Student: The target is a DUF427 domain-containing protein from Sneathiella, possibly just one domain of it: MQSAPGFTNNPAHKIVISLSSKRCHIFCDDQLIASTENALELDESGYATRYYIPLSDCTQSFFVPSDHTTYCPFKGHARYWSLMVGGRKIKNAVWGYDAPFNECAALKDHVCFYTELEGFDLRAD

The starting design is a 71-residue minibinder: MKLIYSEENELSDKLREAKDEDDIIEILFKNLKLGEYFEASYESDEDILYVNVIDEEDGKPRYSFEFDPNV

This is the structural model for those sequences.
């Protein structure tokens, strides 16, 4: 694992990852696609909280690997999946970090859903 | 790797020399000002690598670049 190089230029940028006290259920088109009591909450400067779900708590039969990738200088390279739910493909709706930088090491083996897309219902209680 | 779109800015000439994504990342880290960061996104359907330089203070893109990764 490597230290995140982004903090050199932006030492005031903050990422805080904590274990959520909430139970998280993610639905898409009324199908349950993830259910966990072990979500992580990621709080980052300028962004709303993201819930990262253990991959093992997701119904991975809905996941379709994608060649889409991103790079974040604070978190690392993200790989993506699309969702296939009831014959509808929701492109690049899921991401995760196979090798997150040290500061975000807890994200390993977790995924995040782009729940702002149509059809998603995130319930955190 | 070939720069196919950029706004005119301080980085354009340097980024034209990038051979791959690792070069782009290295060039950006060496040349970004304090309070700037970047993000990159490979859009597989278009086969384009998008790069945005972002101002930490307001979270808005200041410069945008597009690369053809297969040249």
């Amino acid at each position: 694992m490597q230290s995140a190089p982004g903090f050199t230029n932006n030492p005031a940028h903050k990422i805080v990852i904590s274990l959520s006290s909430k139970r998280c259920h993610i639905f898409c088109d009324d199908q349950l696609i993830a259910s966990t009591e072990n979500a992580l909450e990621l709080d980052e400067s300028g962004y709303a909280t993201r819930y990262y779900i253990p991959l093992s708590d997701c119904t991975q039969s809905f996941f379709v690997p994608s060649d889409h990738t991103t790079y974040c200088p604070f978190k690392g390279h993200a790989r993506y999946w699309s969702l296939m739910v009831g014959g509808r493909k929701i492109k690049n709706a899921v991401w995760g970090y196979d090798a997150p930088f040290n500061e975000c090491a807890a994200l390993k083996d977790h995924v995040c859903f782009y729940t702002e897309l149509e059809g998603f219902d995130l319930r955190a209680d | 790797m070939k720069l196919i779109y950029s706004e005119e800015n301080e980085l354009s000439d340097k980024l034209r020399e990038a051979k791959d994504e690792d070069d782009i990342i290295e060039i950006l880290f060496k040349n970004l000002k304090l309070g700037e960061y970047f993000e990159a996104s490979y859009e597989s359907d278009e086969d384009i690598l998008y790069v945005n330089v972002i101002d930490e203070e307001d979270g808005k893109p200041r410069y945008s670049f597009e690369f053809d990764p297969n040249v």

Where do they meet?

Tutor: The binder's second strand pairs with the target strand at Thr69 and Tyr71, using the backbones of binder Tyr42 and Ala40. The binder's second helix lies against target Pro5, Tyr71 and Pro73, and its loops reach target Asn9, His13 and Lys91. All structures and binding effects here are computed, not measured, and may be mistaken.

Student: Taking that design as the parent sequence, what happens with F29L in the second helix plus F38Y in the second strand?

Tutor: The mutant is far inferior by the score. Binder Phe29 rests against target Pro5 and Pro73, whereas the smaller leucine keeps only Pro5. Binder Tyr38 still lies against target Tyr71 and adds a hydrogen bond to it. Binder Glu36 gains a backbone hydrogen bond to target Asn10, while binder Tyr37 loses its bond to target Tyr47. This pair alone cannot tell us which mutation costs more.

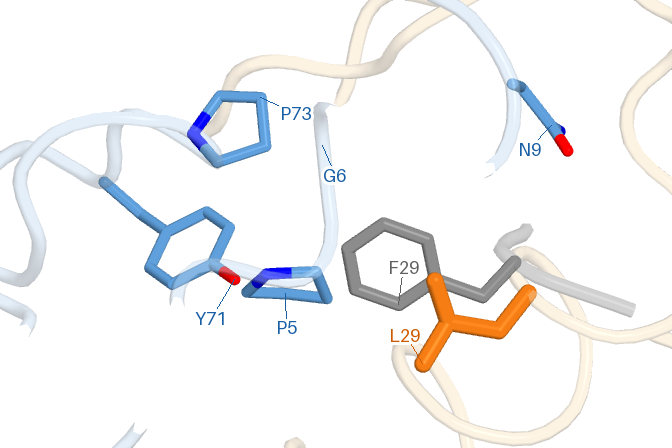
F29L beside target Pro5, Tyr71 and Pro73, with the old side chain in gray, the new one in orange and target residues in blue. Throughout, dashed lines are the polar contacts of just the one model drawn; a bond that most other predictions lack is treated as absent in the text.

Student: What about E21Y, in the same helix?

Tutor: It is expected to be a much weaker binder. The binder's Glu21 only grazes target Tyr71 and His77, and tyrosine makes a hydrogen bond to His77. That gain doesn't explain the result, though a bulky ring may be awkward to accommodate here.

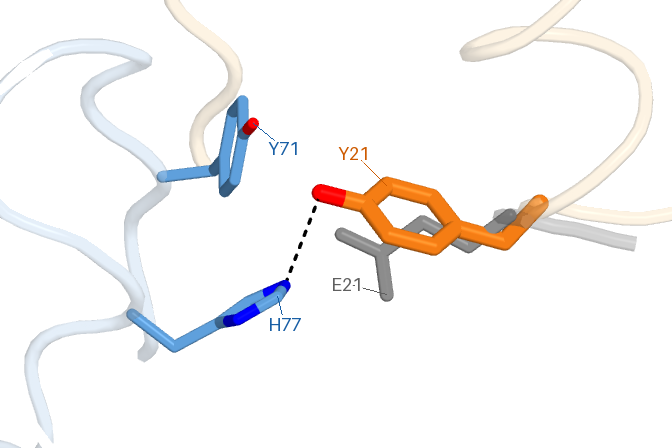
E21Y with target Tyr71 and His77.

Student: And L32I, in the loop after that helix, together with E43I in the second strand?

Tutor: The pair underperforms in silico. Binder Leu32 makes a backbone hydrogen bond to target Asn9, which isoleucine replaces with simple contact. Binder Glu43 leans on target His68, which Ile43 hardly reaches. The bond from binder Tyr37 to target Tyr47 also disappears. Either mutation could be responsible.

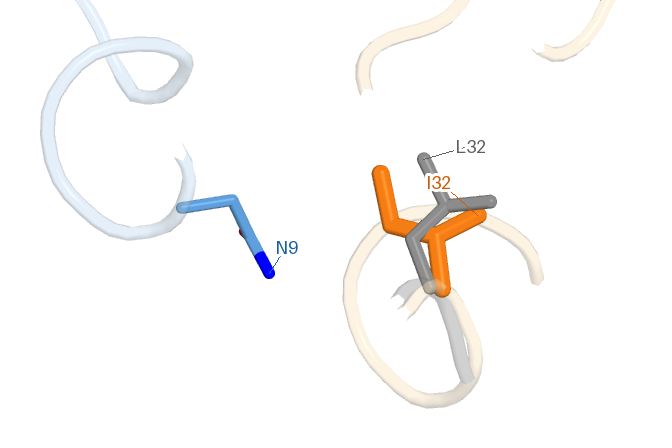
L32I next to target Asn9.

Student: How does F38M fare?

Tutor: It is predicted to be very harmful. Binder Phe38 sits against target Tyr71, but with methionine the complex cannot be placed reliably, so there are no new contacts to read. Perhaps a flexible chain is a poor substitute for a rigid ring here.

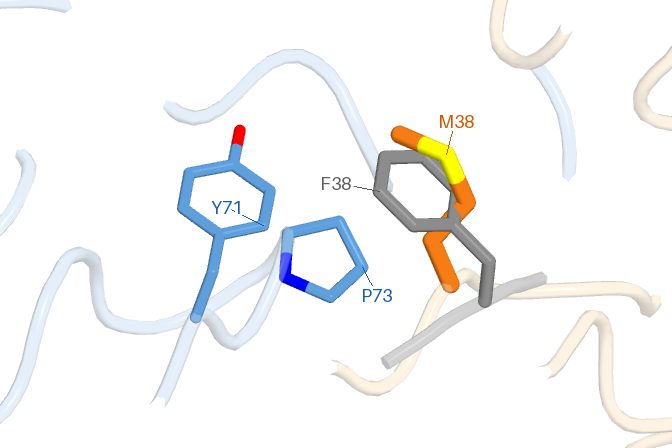
F38M laid onto the parent's pose, with target Tyr71 and Pro73.

Student: What does F29H do?

Tutor: This mutant outperforms the parent in silico. Binder His29 keeps phenylalanine's contacts with target Pro5 and Pro73 and adds a hydrogen bond to target Tyr71. Histidine probably suits the spot because it offers the prolines a flat ring while its nitrogens can engage the tyrosine. The mutant becomes the parent sequence.

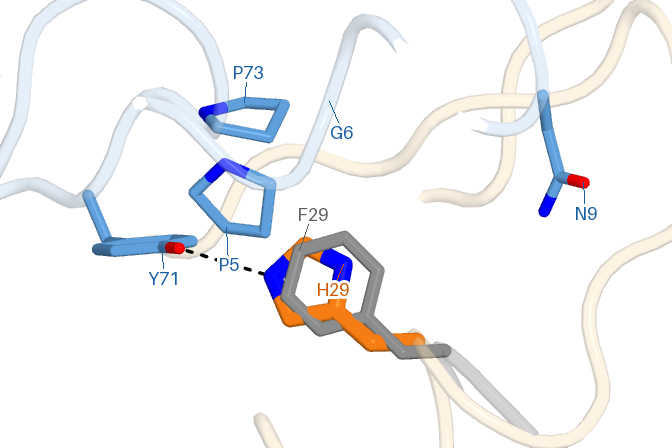
F29H among target Pro5, Tyr71 and Pro73.

Student: On that parent, what about S41E in the pairing strand?

Tutor: By the score, it is greatly inferior. Binder Ser41 just brushes target His68, Thr69 and Thr70. Glutamate hydrogen-bonds to His68 and presses against both His68 and Thr70, but neighbouring binder Tyr42 loses contact with target Asp67. A long, charged side chain may disturb how the strands sit together, despite its added contacts.

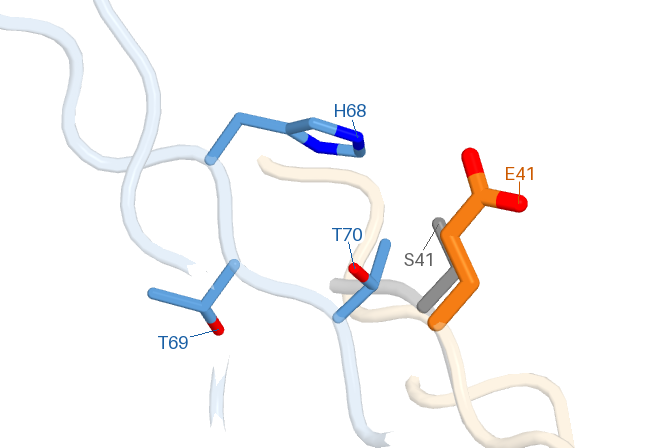
S41E facing target His68, Thr69 and Thr70.

Student: And A40I, one position earlier?

Tutor: It is predicted to be harmless, with no real gain. Binder Ile40 retains alanine's backbone hydrogen bond to target Tyr71 and adds side-chain contact with it. Binder Glu21 gains a bond to target His77, and binder Phe38 reaches target Pro73. However, binder His29 loses its bond to Tyr71 and binder Tyr37 leaves Pro73. Gains and losses seem to cancel, and the parent keeps alanine.

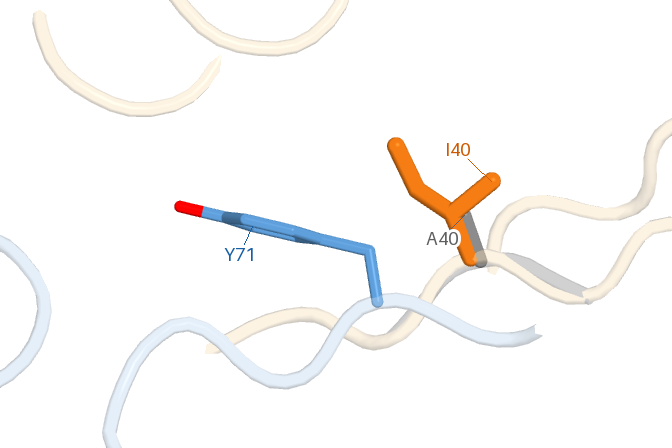
A40I against target Tyr71.

Student: What comes of I24V in the second helix with E56N in a later loop?

Tutor: That mutant is expected to be a stronger binder. Neither isoleucine nor valine at binder position 24 makes lasting contact with the target. Binder Glu56 touches and hydrogen-bonds to target His13, while Asn56 does both with His13 and also target Asn10. An amide can donate as well as accept hydrogen bonds, which may suit this polar patch. Binder His29 also settles against target Tyr71, and binder Tyr42 loses target Asp67. E56N offers the more visible explanation, but its effect cannot be separated from that of I24V. Both enter the parent sequence.

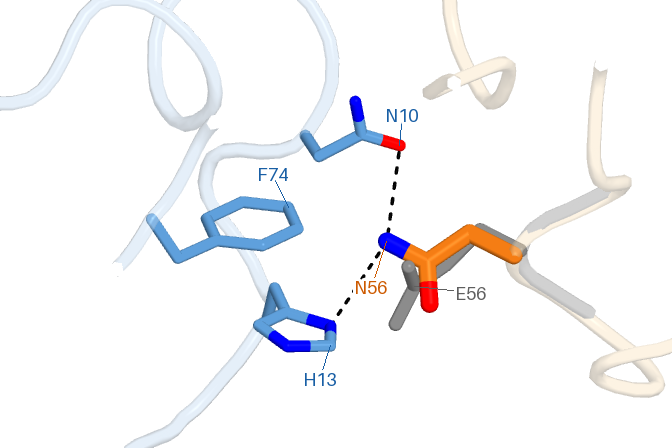
E56N with target Asn10, His13 and Phe74.

Student: What about N52D, in the binder's third strand?

Tutor: It comes out level with the parent by the score. Both asparagine and aspartate stay out of regular contact with the target, which is probably why the added charge matters little. The parent keeps Asn52.

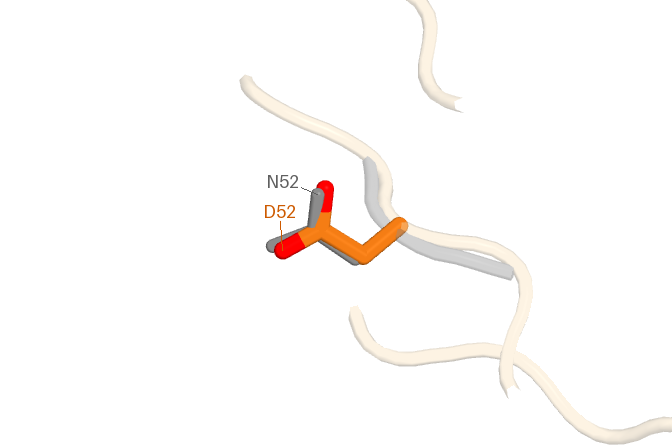
N52D, with no target residue near enough to be drawn.

Student: Back at position 40, what does A40F give?

Tutor: A large loss in silico. Binder Phe40 preserves the backbone bond to target Tyr71 and adds contact with it, and binder Glu21 bonds to target His77. But binder Ile25 and His29 both lose contact with Tyr71, including the histidine's hydrogen bond. Phenylalanine apparently crowds the helix away from that tyrosine, more than the smaller isoleucine does.

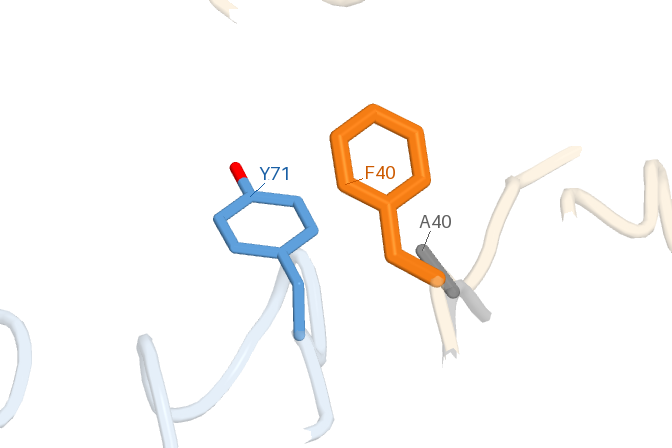
A40F against target Tyr71.

Student: How about E36K, near the start of the second strand?

Tutor: The mutant is expected to be a much weaker binder. In the parent, binder Glu36 makes a backbone hydrogen bond to target Asn10. With lysine, no dependable bound arrangement emerges. Lysine has the same backbone groups, so that bond doesn't explain the loss. The charge reversal may matter.

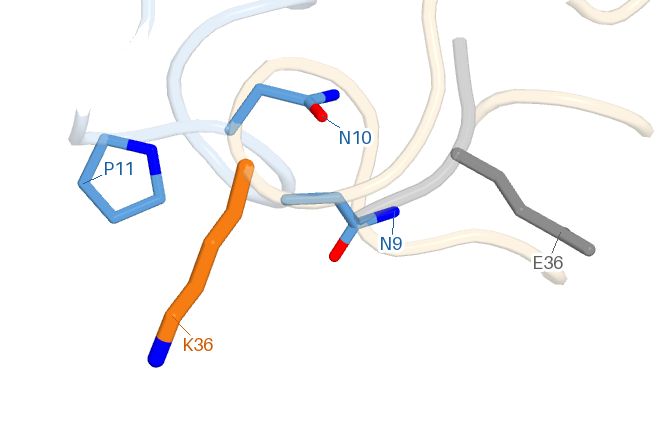
E36K laid onto the parent's pose, near target Asn9, Asn10 and Pro11.

Student: And I25V in the helix combined with Y37H in the strand?

Tutor: Together they underperform badly in silico. Binder Val25 still touches target Tyr71, as isoleucine does. Binder His37 keeps tyrosine's contacts with target Pro73 and Phe74 but lacks its hydrogen bond to target Tyr47. Binder Asn56 also loses its bond to target Asn10. Both side chains shrink, which may loosen the fit, but neither can be singled out.

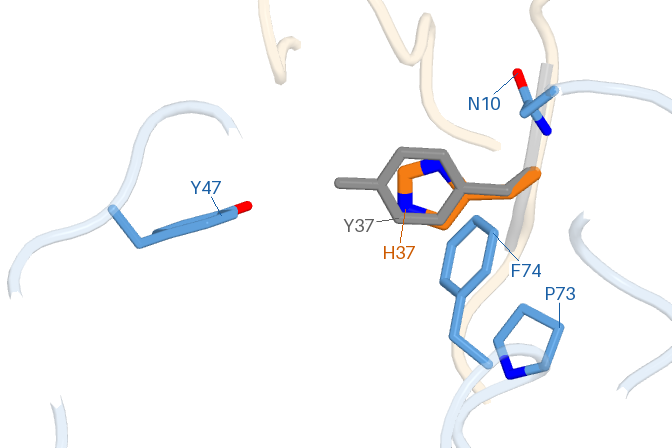
Y37H among target Asn10, Tyr47, Pro73 and Phe74.

Student: What does F38Y do by itself?

Tutor: It is predicted to be very harmful. Binder Tyr38 keeps phenylalanine's contact with target Tyr71 and adds a hydrogen bond, and binder Lys33 gains a backbone bond to target Asn9. Yet binder His29 loses its bond to Tyr71 and its contacts with Tyr71 and target Pro73. The new hydroxyl may compete with the histidine. This also casts suspicion on F38Y in the earlier pair with F29L, although that parent has no His29 to displace.

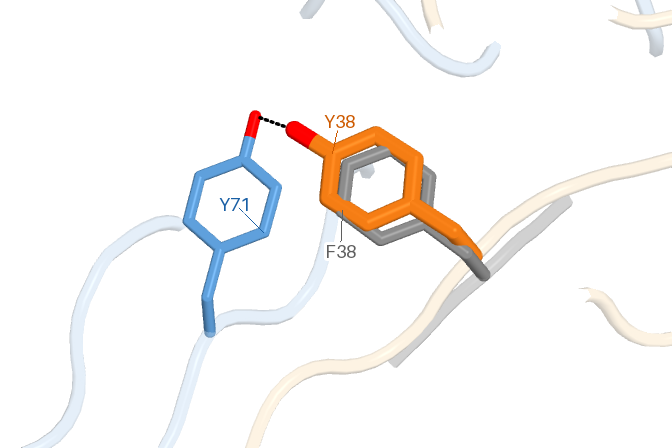
F38Y beside target Tyr71.

Student: What about D45I, in the loop after the second strand?

Tutor: The mutant is inferior by the score. Binder Asp45 forms a salt bridge with target Lys91, whereas uncharged isoleucine scarcely meets it. Binder Ser44 gains a hydrogen bond to target Asp67, which apparently doesn't make up for the lost charge pair.

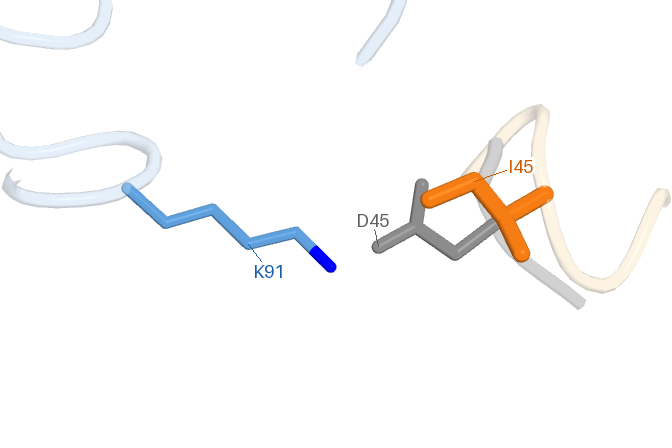
D45I near target Lys91.

Student: And F38P?

Tutor: It is predicted to be helpful. Binder Phe38 lies against target Tyr71, while proline nestles against target Pro73 instead. Binder His29 gives up its close fit with Tyr71 and Pro73 but keeps its hydrogen bond, and binder Tyr37 loses its bond to target Tyr47. The contacts alone don't explain the gain. Proline may hold the backbone in a suitable shape while taking little room, which neither methionine nor tyrosine would do. This mutant becomes the parent sequence.

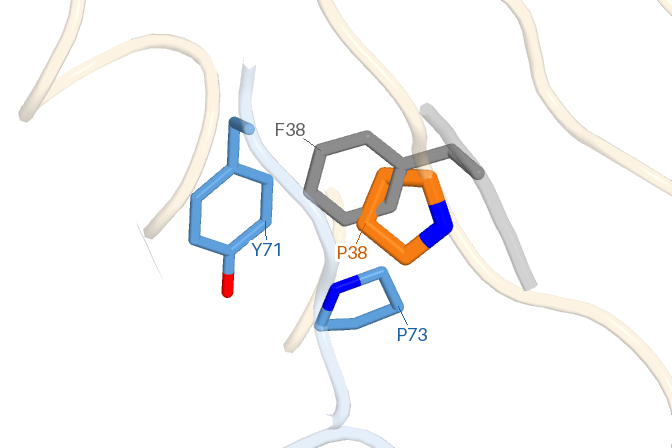
F38P with target Tyr71 and Pro73.

Student: What happens with G35L, just before the second strand, plus A40S?

Tutor: The mutant is far inferior by the score. In the parent, binder Gly35 and Ala40 make backbone-to-backbone hydrogen bonds with target Asn9 and Tyr71, respectively. The mutant has no trustworthy placement on the target. Glycine permits turns that leucine resists, and serine puts a polar group near the tyrosine, so either could be the cause.

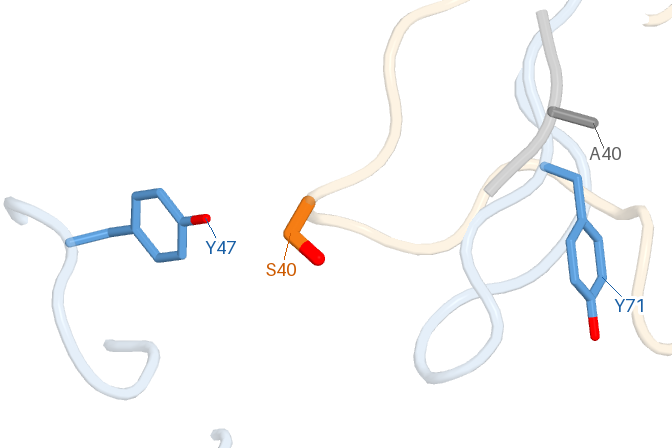
A40S laid onto the parent's pose, with target Tyr47 and Tyr71.

Student: How does E43Y compare?

Tutor: It is predicted to be harmless, but no improvement. In this parent, binder Glu43 only skims target His68, while tyrosine lies against it. That extra contact seems to count for little, so Glu43 stays.

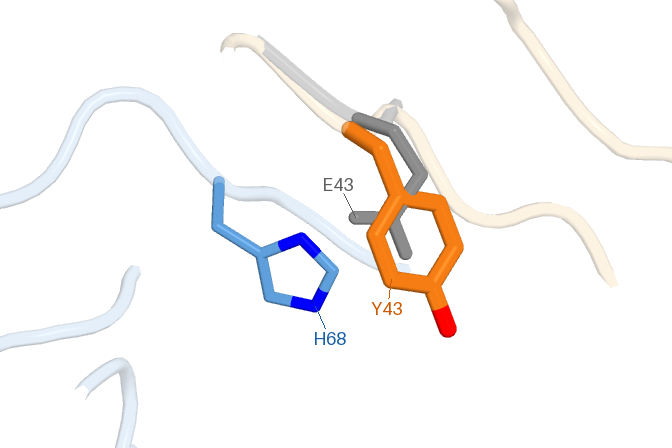
E43Y next to target His68.

Student: Which design is best overall?

Tutor: The one carrying I24V, F29H, F38P and E56N. It is far superior to the start by the score, and its interface is predicted with confidence: MKLIYSEENELSDKLREAKDEDDVIEILHKNLKLGEYPEASYESDEDILYVNVIDNEDGKPRYSFEFDPNV

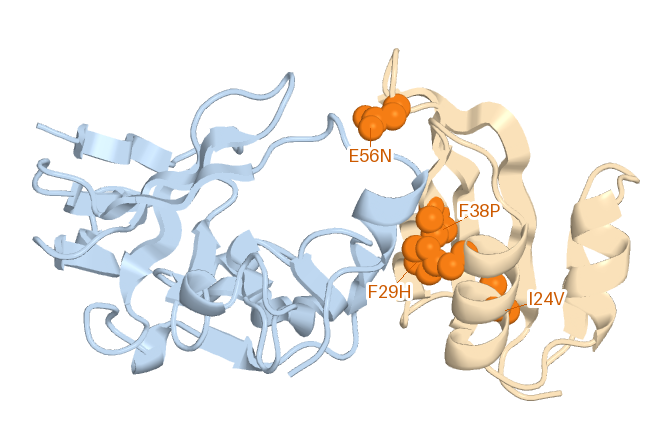
The final complex, with the target in pale blue, the binder in pale orange and the side chains that differ from the start as orange spheres.

Student: So what does this target want from a binder?

Tutor: The predictions favor a backbone that pairs with target Thr69 and Tyr71 through binder positions 42 and 40, and holds target Asn9 and Asn10 through binder Leu32, Gly35 and Glu36. Around target Pro5, Tyr71, Pro73 and Phe74, they favor a hydrogen-bonding histidine at binder position 29 and a compact proline at 38, alongside the retained hydrophobic Ile25 and aromatic Tyr37. Position 40 accepts alanine or isoleucine. At the edges, they favor an acidic Asp45 facing target Lys91 and, with Val24 present, an amide at 56 for target Asn10 and His13.

They disfavor tyrosine at binder position 21, lysine at 36, methionine or tyrosine at 38, phenylalanine at 40, glutamate at 41 and isoleucine at 45. Several of those add a hydrogen bond and still fare poorly, so judge each new contact together with what its neighbours lose.